# Fitting an antibody to an ABM domain protein

An arginine sits on a loop of an ABM domain-containing protein from Alphaproteobacteria, and the starting antibody Fv meets it with an aromatic ring and acidic side chains. The rest of the site spreads over neighbouring loops and helices. Nothing here is measured: the structures and outcomes are all computed predictions.

Target sequence: MAVVTTLDIAGLTAEDYSRILDRIGVEKRPAGGIYQHIAHATDDGYRIIEIWDDKAGLELFLQDTLFPAAQELQIQREMTIMTQTLHNIFVPRIGDLTALANDAPGGPVKRAKV

Starting antibody: VH: QVQLQESGPGLVKPSETLSLTCTVSGFSIKYAYWHWVRQAPGKGLEWLGVINGYGITDYNTPFTSRLTISVDTSKNQFSLKLSSVTAADTAVYYCAREPDPSFLHWGQGTLVTVSS VL: EIVLTQSPDFQSVTPKEKVTITCRASQSVGGSLHWYQQKPDQSPKLLIKHAKYLQSGIPSRFSGSGSGTDFTLTINSLEAEDAATYYCQQSYSSLDTFGQGTKLEIK

Computed backbone of the complex, before any changes:
Amino acid sequence: MAVVTTLDIAGLTAEDYSRILDRIGVEKRPAGGIYQHIAHATDDGYRIIEIWDDKAGLELFLQDTLFPAAQELQIQREMTIMTQTLHNIFVPRIGDLTALANDAPGGPVKRAKV
Amino acid sequence: QVQLQESGPGLVKPSETLSLTCTVSGFSIKYAYWHWVRQAPGKGLEWLGVINGYGITDYNTPFTSRLTISVDTSKNQFSLKLSSVTAADTAVYYCAREPDPSFLHWGQGTLVTVSS
Amino acid sequence: EIVLTQSPDFQSVTPKEKVTITCRASQSVGGSLHWYQQKPDQSPKLLIKHAKYLQSGIPSRFSGSGSGTDFTLTINSLEAEDAATYYCQQSYSSLDTFGQGTKLEIK
Repeated sequence: MAVVTTLDIAGLTAEDYSRILDRIGVEKRPAGGIYQHIAHATDDGYRIIEIWDDKAGLELFLQDTLFPAAQELQIQREMTIMTQTLHNIFVPRIGDLTALANDAPGGPVKRAKV
Repeated sequence: QVQLQESGPGLVKPSETLSLTCTVSGFSIKYAYWHWVRQAPGKGLEWLGVINGYGITDYNTPFTSRLTISVDTSKNQFSLKLSSVTAADTAVYYCAREPDPSFLHWGQGTLVTVSS
Repeated sequence: EIVLTQSPDFQSVTPKEKVTITCRASQSVGGSLHWYQQKPDQSPKLLIKHAKYLQSGIPSRFSGSGSGTDFTLTINSLEAEDAATYYCQQSYSSLDTFGQGTKLEIK
């Protein structure tokens, strides 16, 4: 059963967000079962909103990939994880999402130009 | 705890199709990326391709016309088929699991010889 | 395609000496470079992931460094059991590639 997951990560910086994503490589080879990943800054950290095919796949990704990478990079932050059943998804501009992702200031294309 | 085991015929005739299966235990194949890598006798490692539990694949460029990788989540297995083989395809074939774009878990490897 | 070139292809070494193996990428791979050890008739074994992070269970005499295009694997005090072939691998591209290998033998 597909789920919507919100991760609130206190104190996470844009630099450390990028270090984690580059470390785990999910932008080039996405985790099994993820449909989308959205990230934005909050007043005191980052919020990440994802859609997963099921909760078990999310939990394995956290335990096998995300948490070990964060520990190795010494990025120790409090994380609040909320998961709800997907009620609906509507993407009228699905064909434009690649261009949008390429233009995102924290995305892999813009990071590669640094 | 995660174990991978290659299986299939050790001898394949030229022009036929090489077919191998990797059986995974201790982990659900649905949730990871699964690779095939080969090594010709006395040579280096050659990456062939990858599949995830949802059937999404990438193949190394020289193999795109001959290679098919498939997954069967009900059997916790993924498979390789390489068509039109020649002696150059004689190698030890490994399956491997990618948890965080490195290859941490490998099968023991199986030698496939292409000979008449 | 990202080509990885290792140096040297072969090295005969004395126990307890420091050994350095290099890997050069044809274009930047950031930190997405991993090192493997392979002994005869065995599967490859992950030593160093992401250029410098030692895999659990690997002896501390192994270390890695580098980023971008130039990477180094170091064995600080070689032991006889370290005689093996060593490979670098990049995961920056969706098409993974391996270096050609470096064979270490004991004198």

Numbering runs sequentially along each chain. Antibody residues carry VH or VL, and residues without a prefix belong to the target, including that arginine, R29. The starting antibody is the current lead until a design beats it.

1. Should we expect VH K30A with VL Y53N to leave binding intact, or change it? The prediction is a large change for the worse. In the current lead, VH K30 in CDR-H1 forms salt bridges with D53 and D54, while VL Y53 in CDR-L2 rests against E72. The edited antibody cannot be placed reliably, so its contacts are unknown. Losing the charge pairing is a plausible cause, but either edit could be responsible. Both are dropped.

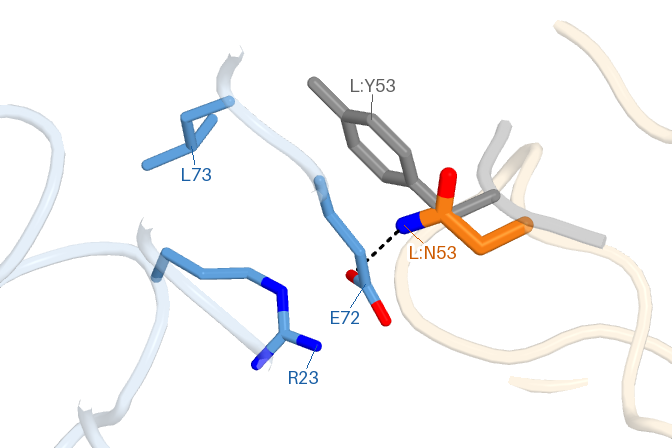
VL Y53N near R23, E72 and L73, with the old side chain gray, the new one orange and target residues blue. These views use one predicted model apiece and draw its polar contacts as dashes; the description keeps to bonds found in a majority of the models.

2. Which bin does VH D100W belong in: stronger binder, weaker binder, or no change? No predicted change. This CDR-H3 aspartate lies near the similarly charged E72, whereas tryptophan lies against R23, I24 and T65. Trading repulsion for packing sounds helpful, so the contacts do not explain the tie. The aspartate stays.

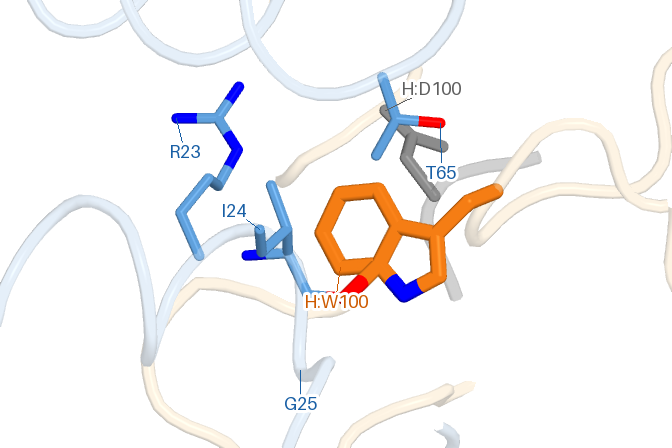
VH D100W with target R23, I24, G25 and T65.

3. Consider VH Y33W with VL K52S. Does the pair raise, lower or preserve binding? It raises predicted binding, and both edits enter the current lead. In CDR-H1, tryptophan keeps the tyrosine's packing against R29 and its hydrogen bond to the P30 backbone, though it no longer packs against P30. The VL S91 backbone also gains a hydrogen bond to K28. A broader ring may suit arginine's flat charged group, but the credit is uncertain: VL 52, without a lasting contact before or after, could act indirectly.

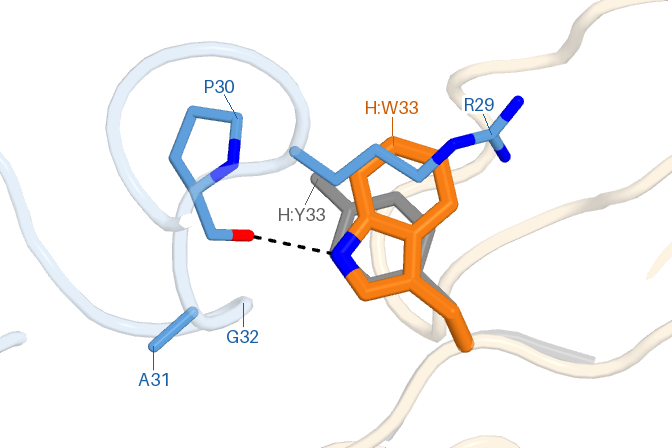
VH Y33W beside the target stretch from R29 to G32.

4. Does VH Y54D with VH P101G improve binding? No, the prediction is roughly neutral, and neither is kept. VH Y54 in CDR-H2 covers G32, G33 and D53 and hydrogen-bonds to D53. Aspartate still touches G32 and bonds to the G33 backbone, but puts a negative charge near D53. In CDR-H3, glycine gives up the proline's contact with I24. Elsewhere, the VL S91 bond goes, while new packing of VH K30 against D53 and VL Y53 against R23 may compensate.

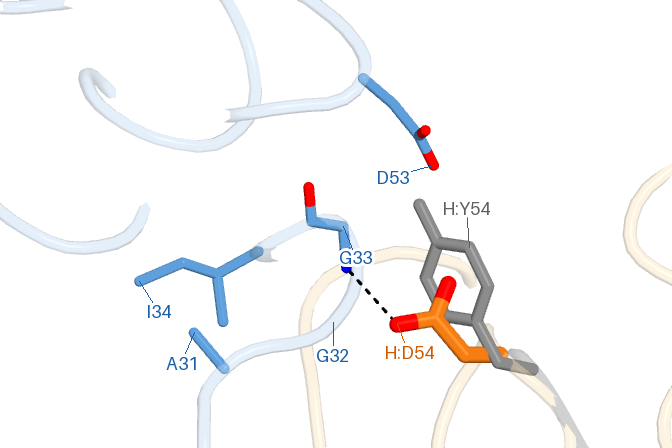
VH Y54D with target G32, G33 and D53.

5. Do VL Y53F and VL Y92W push affinity up or down? Neither direction, the model suggests, so both are set aside. Phenylalanine leans on E72 as tyrosine does, which implies the hydroxyl is dispensable. VL 92 in CDR-L3 bonds to K28 through its backbone, and tryptophan can do the same. The neighbouring VL S91 bond is lost without evident cost.

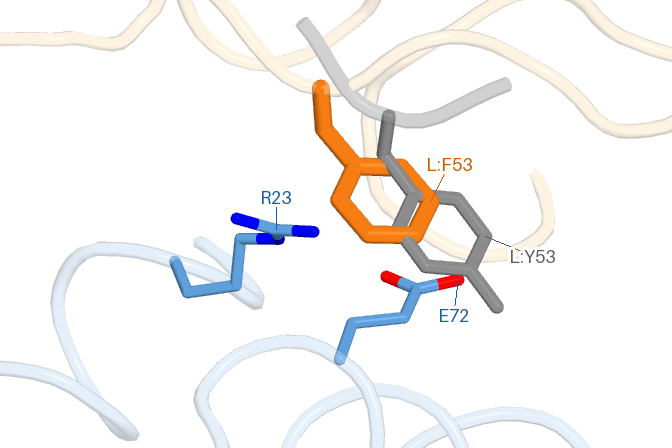
VL Y53F with target R23 and E72.

6. Does a design with VH D58Y and VH E98D bind more tightly or more loosely than the current lead? Neither; it is predicted to bind about as well. At VH 58 in CDR-H2, aspartate only grazes R29, and tyrosine only grazes K28 and R29. At VH 98 in CDR-H3, the shorter acid turns a marginal contact with R29 into a salt bridge, while the VL S91 bond disappears. Neither edit goes forward.

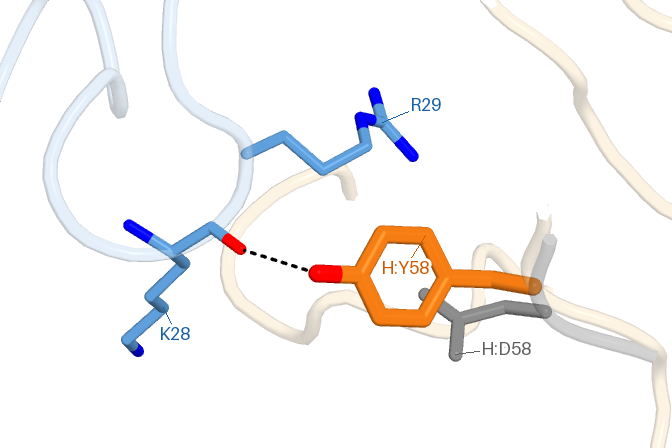
VH D58Y with target K28 and R29.

7. Should VH Y54D alone leave binding intact, or change it? Predicted binding stays intact. Aspartate again contacts G32, bonds to the G33 backbone and sits near the like charge of D53, and the VL S91 bond is lost. The accessible backbone of this glycine-rich loop may let a small polar residue stand in for a ring. The tie also suggests that VH P101G matters little in design 4. Tyrosine remains.

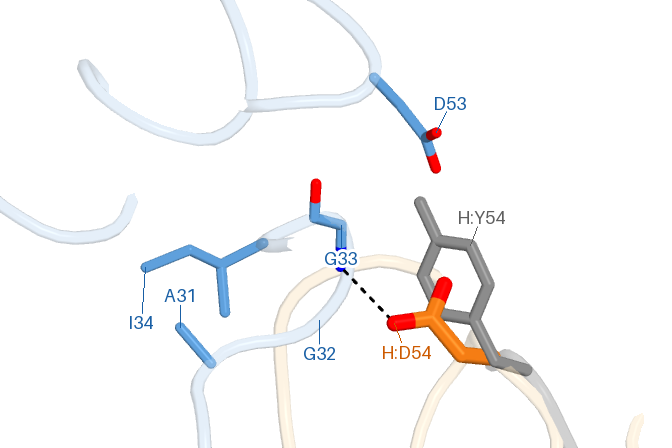
VH Y54D beside target D53 and the stretch from A31 to I34.

8. Is VH P99N a stronger binder, a weaker binder, or no change? A stronger binder in the prediction, and it becomes the current lead. The proline's backbone hydrogen-bonds to T65, whereas asparagine merely brushes D64. Elsewhere, VL Y53 gains packing against R23. The local contacts do not account for the gain, though removing proline's constraint may let CDR-H3 settle differently.

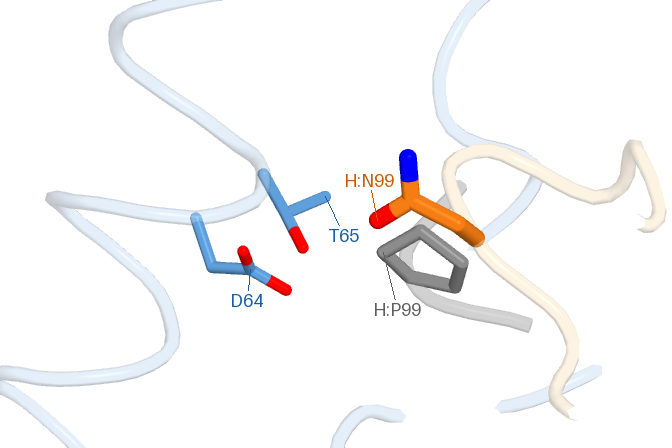
VH P99N with target D64 and T65.

9. Take VH D58E with VH P101Q. Is binding raised, lowered or preserved? Modelled binding rises, and both are carried forward. VH 58 loses its faint touch on R29. At VH 101, where proline only packs against I24, glutamine lies along I24 and G25 and hydrogen-bonds to the backbone of D22 and R23. An amide suits such a helix end, where backbone carbonyls often lack partners. VH F27 also gains packing against L60, VH N99 a hydrogen bond to T65, and VH D100 a salt bridge to R23. The glutamine offers an explanation, but neither edit is tested alone.

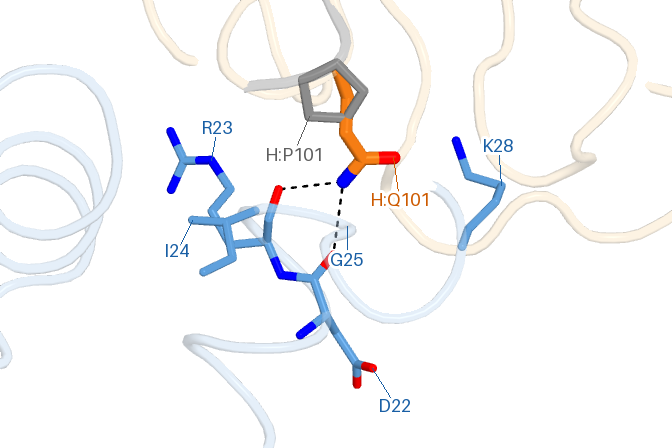
VH P101Q with target D22, R23, I24 and G25.

10. Does VL G30R improve binding? No, its computed effect is roughly neutral. The CDR-L1 glycine has no stable contact, while arginine forms a salt bridge with D22 and bonds to the R111 backbone. However, VH N99 lets go of T65 and VL Y53 leaves R23, which may cancel the benefit. Glycine is retained.

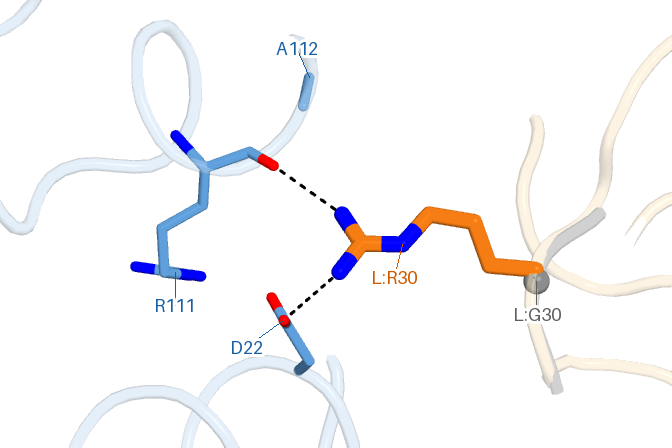
VL G30R with target D22, R111 and A112.

11. Does pairing VL G30R with VL D96E move affinity up or down? Neither way, by the prediction. The arginine again pairs with D22. In CDR-L3, aspartate bridges to R29, and the longer glutamate reaches K28 as well. The bond from VH N99 to T65 is lost again, perhaps offsetting the added charge pairs. The current lead stands.

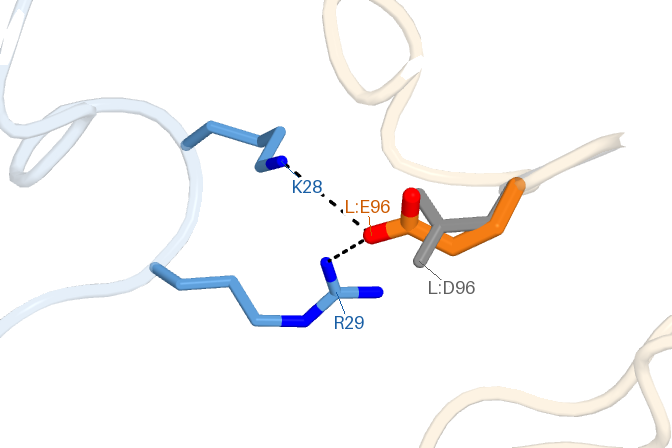
VL D96E with target K28 and R29.

12. With VH D100R and VH F103L, does the antibody bind more tightly or more loosely? It is expected to bind about as well, and neither is adopted. Reversing the charge at VH 100 replaces a salt bridge to R23 with one to the formerly repelling E72, and adds contact with A69 and a bond to the D64 backbone. VH 103 makes no persistent contact either way. VL H50 loses its hydrogen bond to R23 and VL S94 its packing against K28, so this looks like an even exchange.

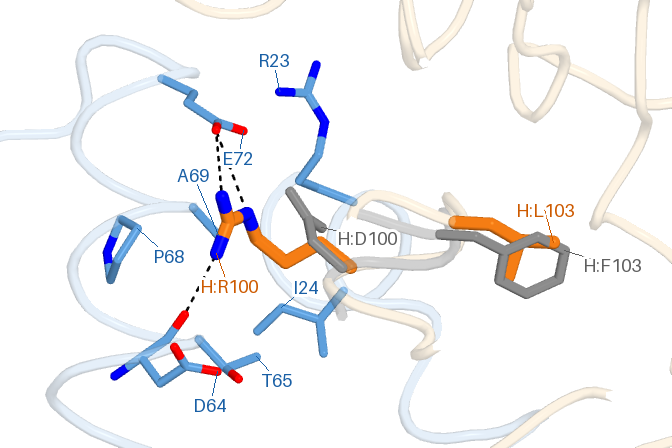
VH D100R and VH F103L with target R23, D64, A69 and E72.

13. Should we expect VH S28P with VL D96E to leave binding intact, or change it? The predicted change is for the better, and both join the current lead. In CDR-H1, serine has no consistent partner, whereas proline's nonpolar ring rests on L60. The glutamate again extends the pairing from R29 to K28, and VH N99 gains a hydrogen bond to D64. Design 11 ties despite the same glutamate, which hints at a role for the proline without isolating it.

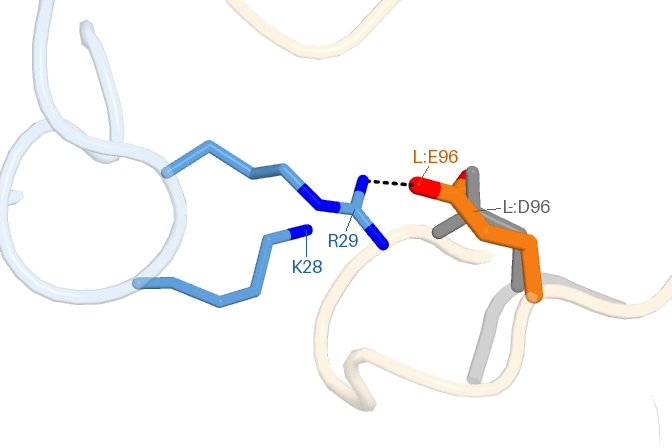
VL D96E beside target K28 and R29.

14. Where do the reversions VH W33Y and VH Q101P fall together: stronger, weaker, or no change? Much weaker in the prediction, so both are rejected. Tyrosine keeps the R29 packing and the P30 backbone bond, and also lies against P30. Proline cannot donate the glutamine's hydrogen bonds and only skims R23 and I24, while VH N99 loses its bonds to D64 and T65. The visible damage centres on CDR-H3, although either reversion may contribute.

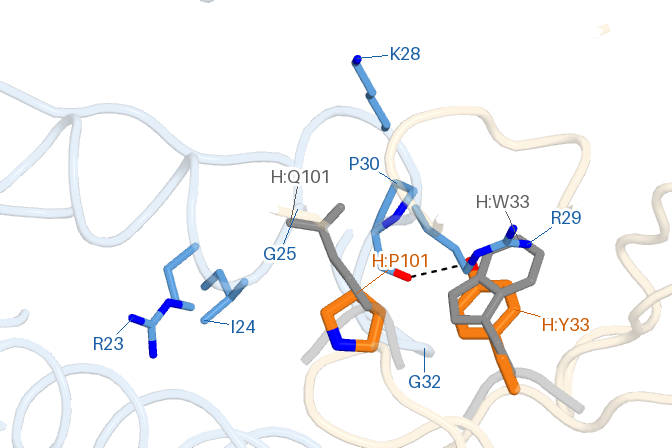
VH Q101P and VH W33Y with target R23, I24, G25, R29 and P30.

15. Consider VH D100E. Does it raise, lower or preserve binding? It preserves predicted binding and is not kept. The longer acid reaches A69 but, like aspartate, leaves a negative charge near E72. With tryptophan and arginine also appearing in tied designs, this position seems tolerant.

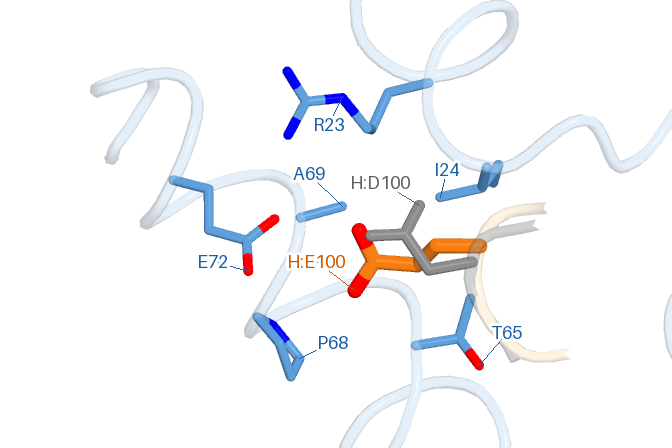
VH D100E with target A69 and E72.

The best overall is design 13, which is predicted to bind far better than the start and has a confidently modelled interface. It carries VH S28P, Y33W, D58E, P99N and P101Q, along with VL K52S and D96E.

Final antibody: VH: QVQLQESGPGLVKPSETLSLTCTVSGFPIKYAWWHWVRQAPGKGLEWLGVINGYGITEYNTPFTSRLTISVDTSKNQFSLKLSSVTAADTAVYYCARENDQSFLHWGQGTLVTVSS VL: EIVLTQSPDFQSVTPKEKVTITCRASQSVGGSLHWYQQKPDQSPKLLIKHASYLQSGIPSRFSGSGSGTDFTLTINSLEAEDAATYYCQQSYSSLETFGQGTKLEIK

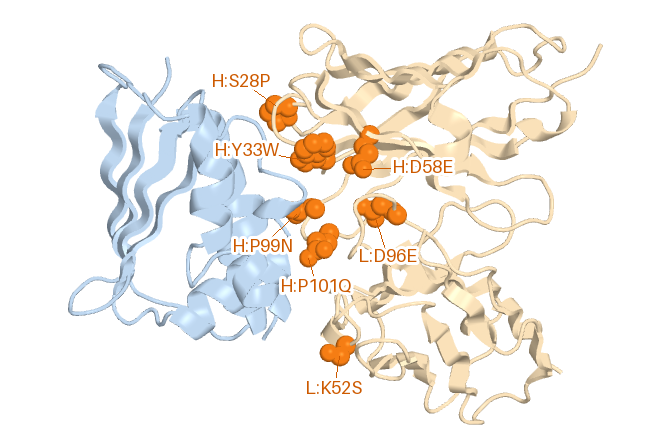
The final complex, with the target pale blue, the antibody pale orange and side chains that differ from the start as orange spheres.

What does this target want? Around K28 and R29, the predictions favor acids at VH 98 and VL 96 and an aromatic ring at VH 33, tryptophan in the best design. The target's own acids take positive partners: VH K30 for D53 and D54, VH R97 for D64, and VL K49 for E72, with a ring at VL 53 alongside. L60 takes nonpolar cover from VH F27, VH P28 and VH Y31. In CDR-H3, the favored side chains are amides, with VH N99 facing D64 and T65 and VH Q101 bonding to the backbone of D22 and R23.

The predictions argue against removing VH K30 and VL Y53 together, or reverting VH W33 and VH Q101 together. They show little reward for varying VH 100, or for new salt bridges that come at the expense of existing contacts.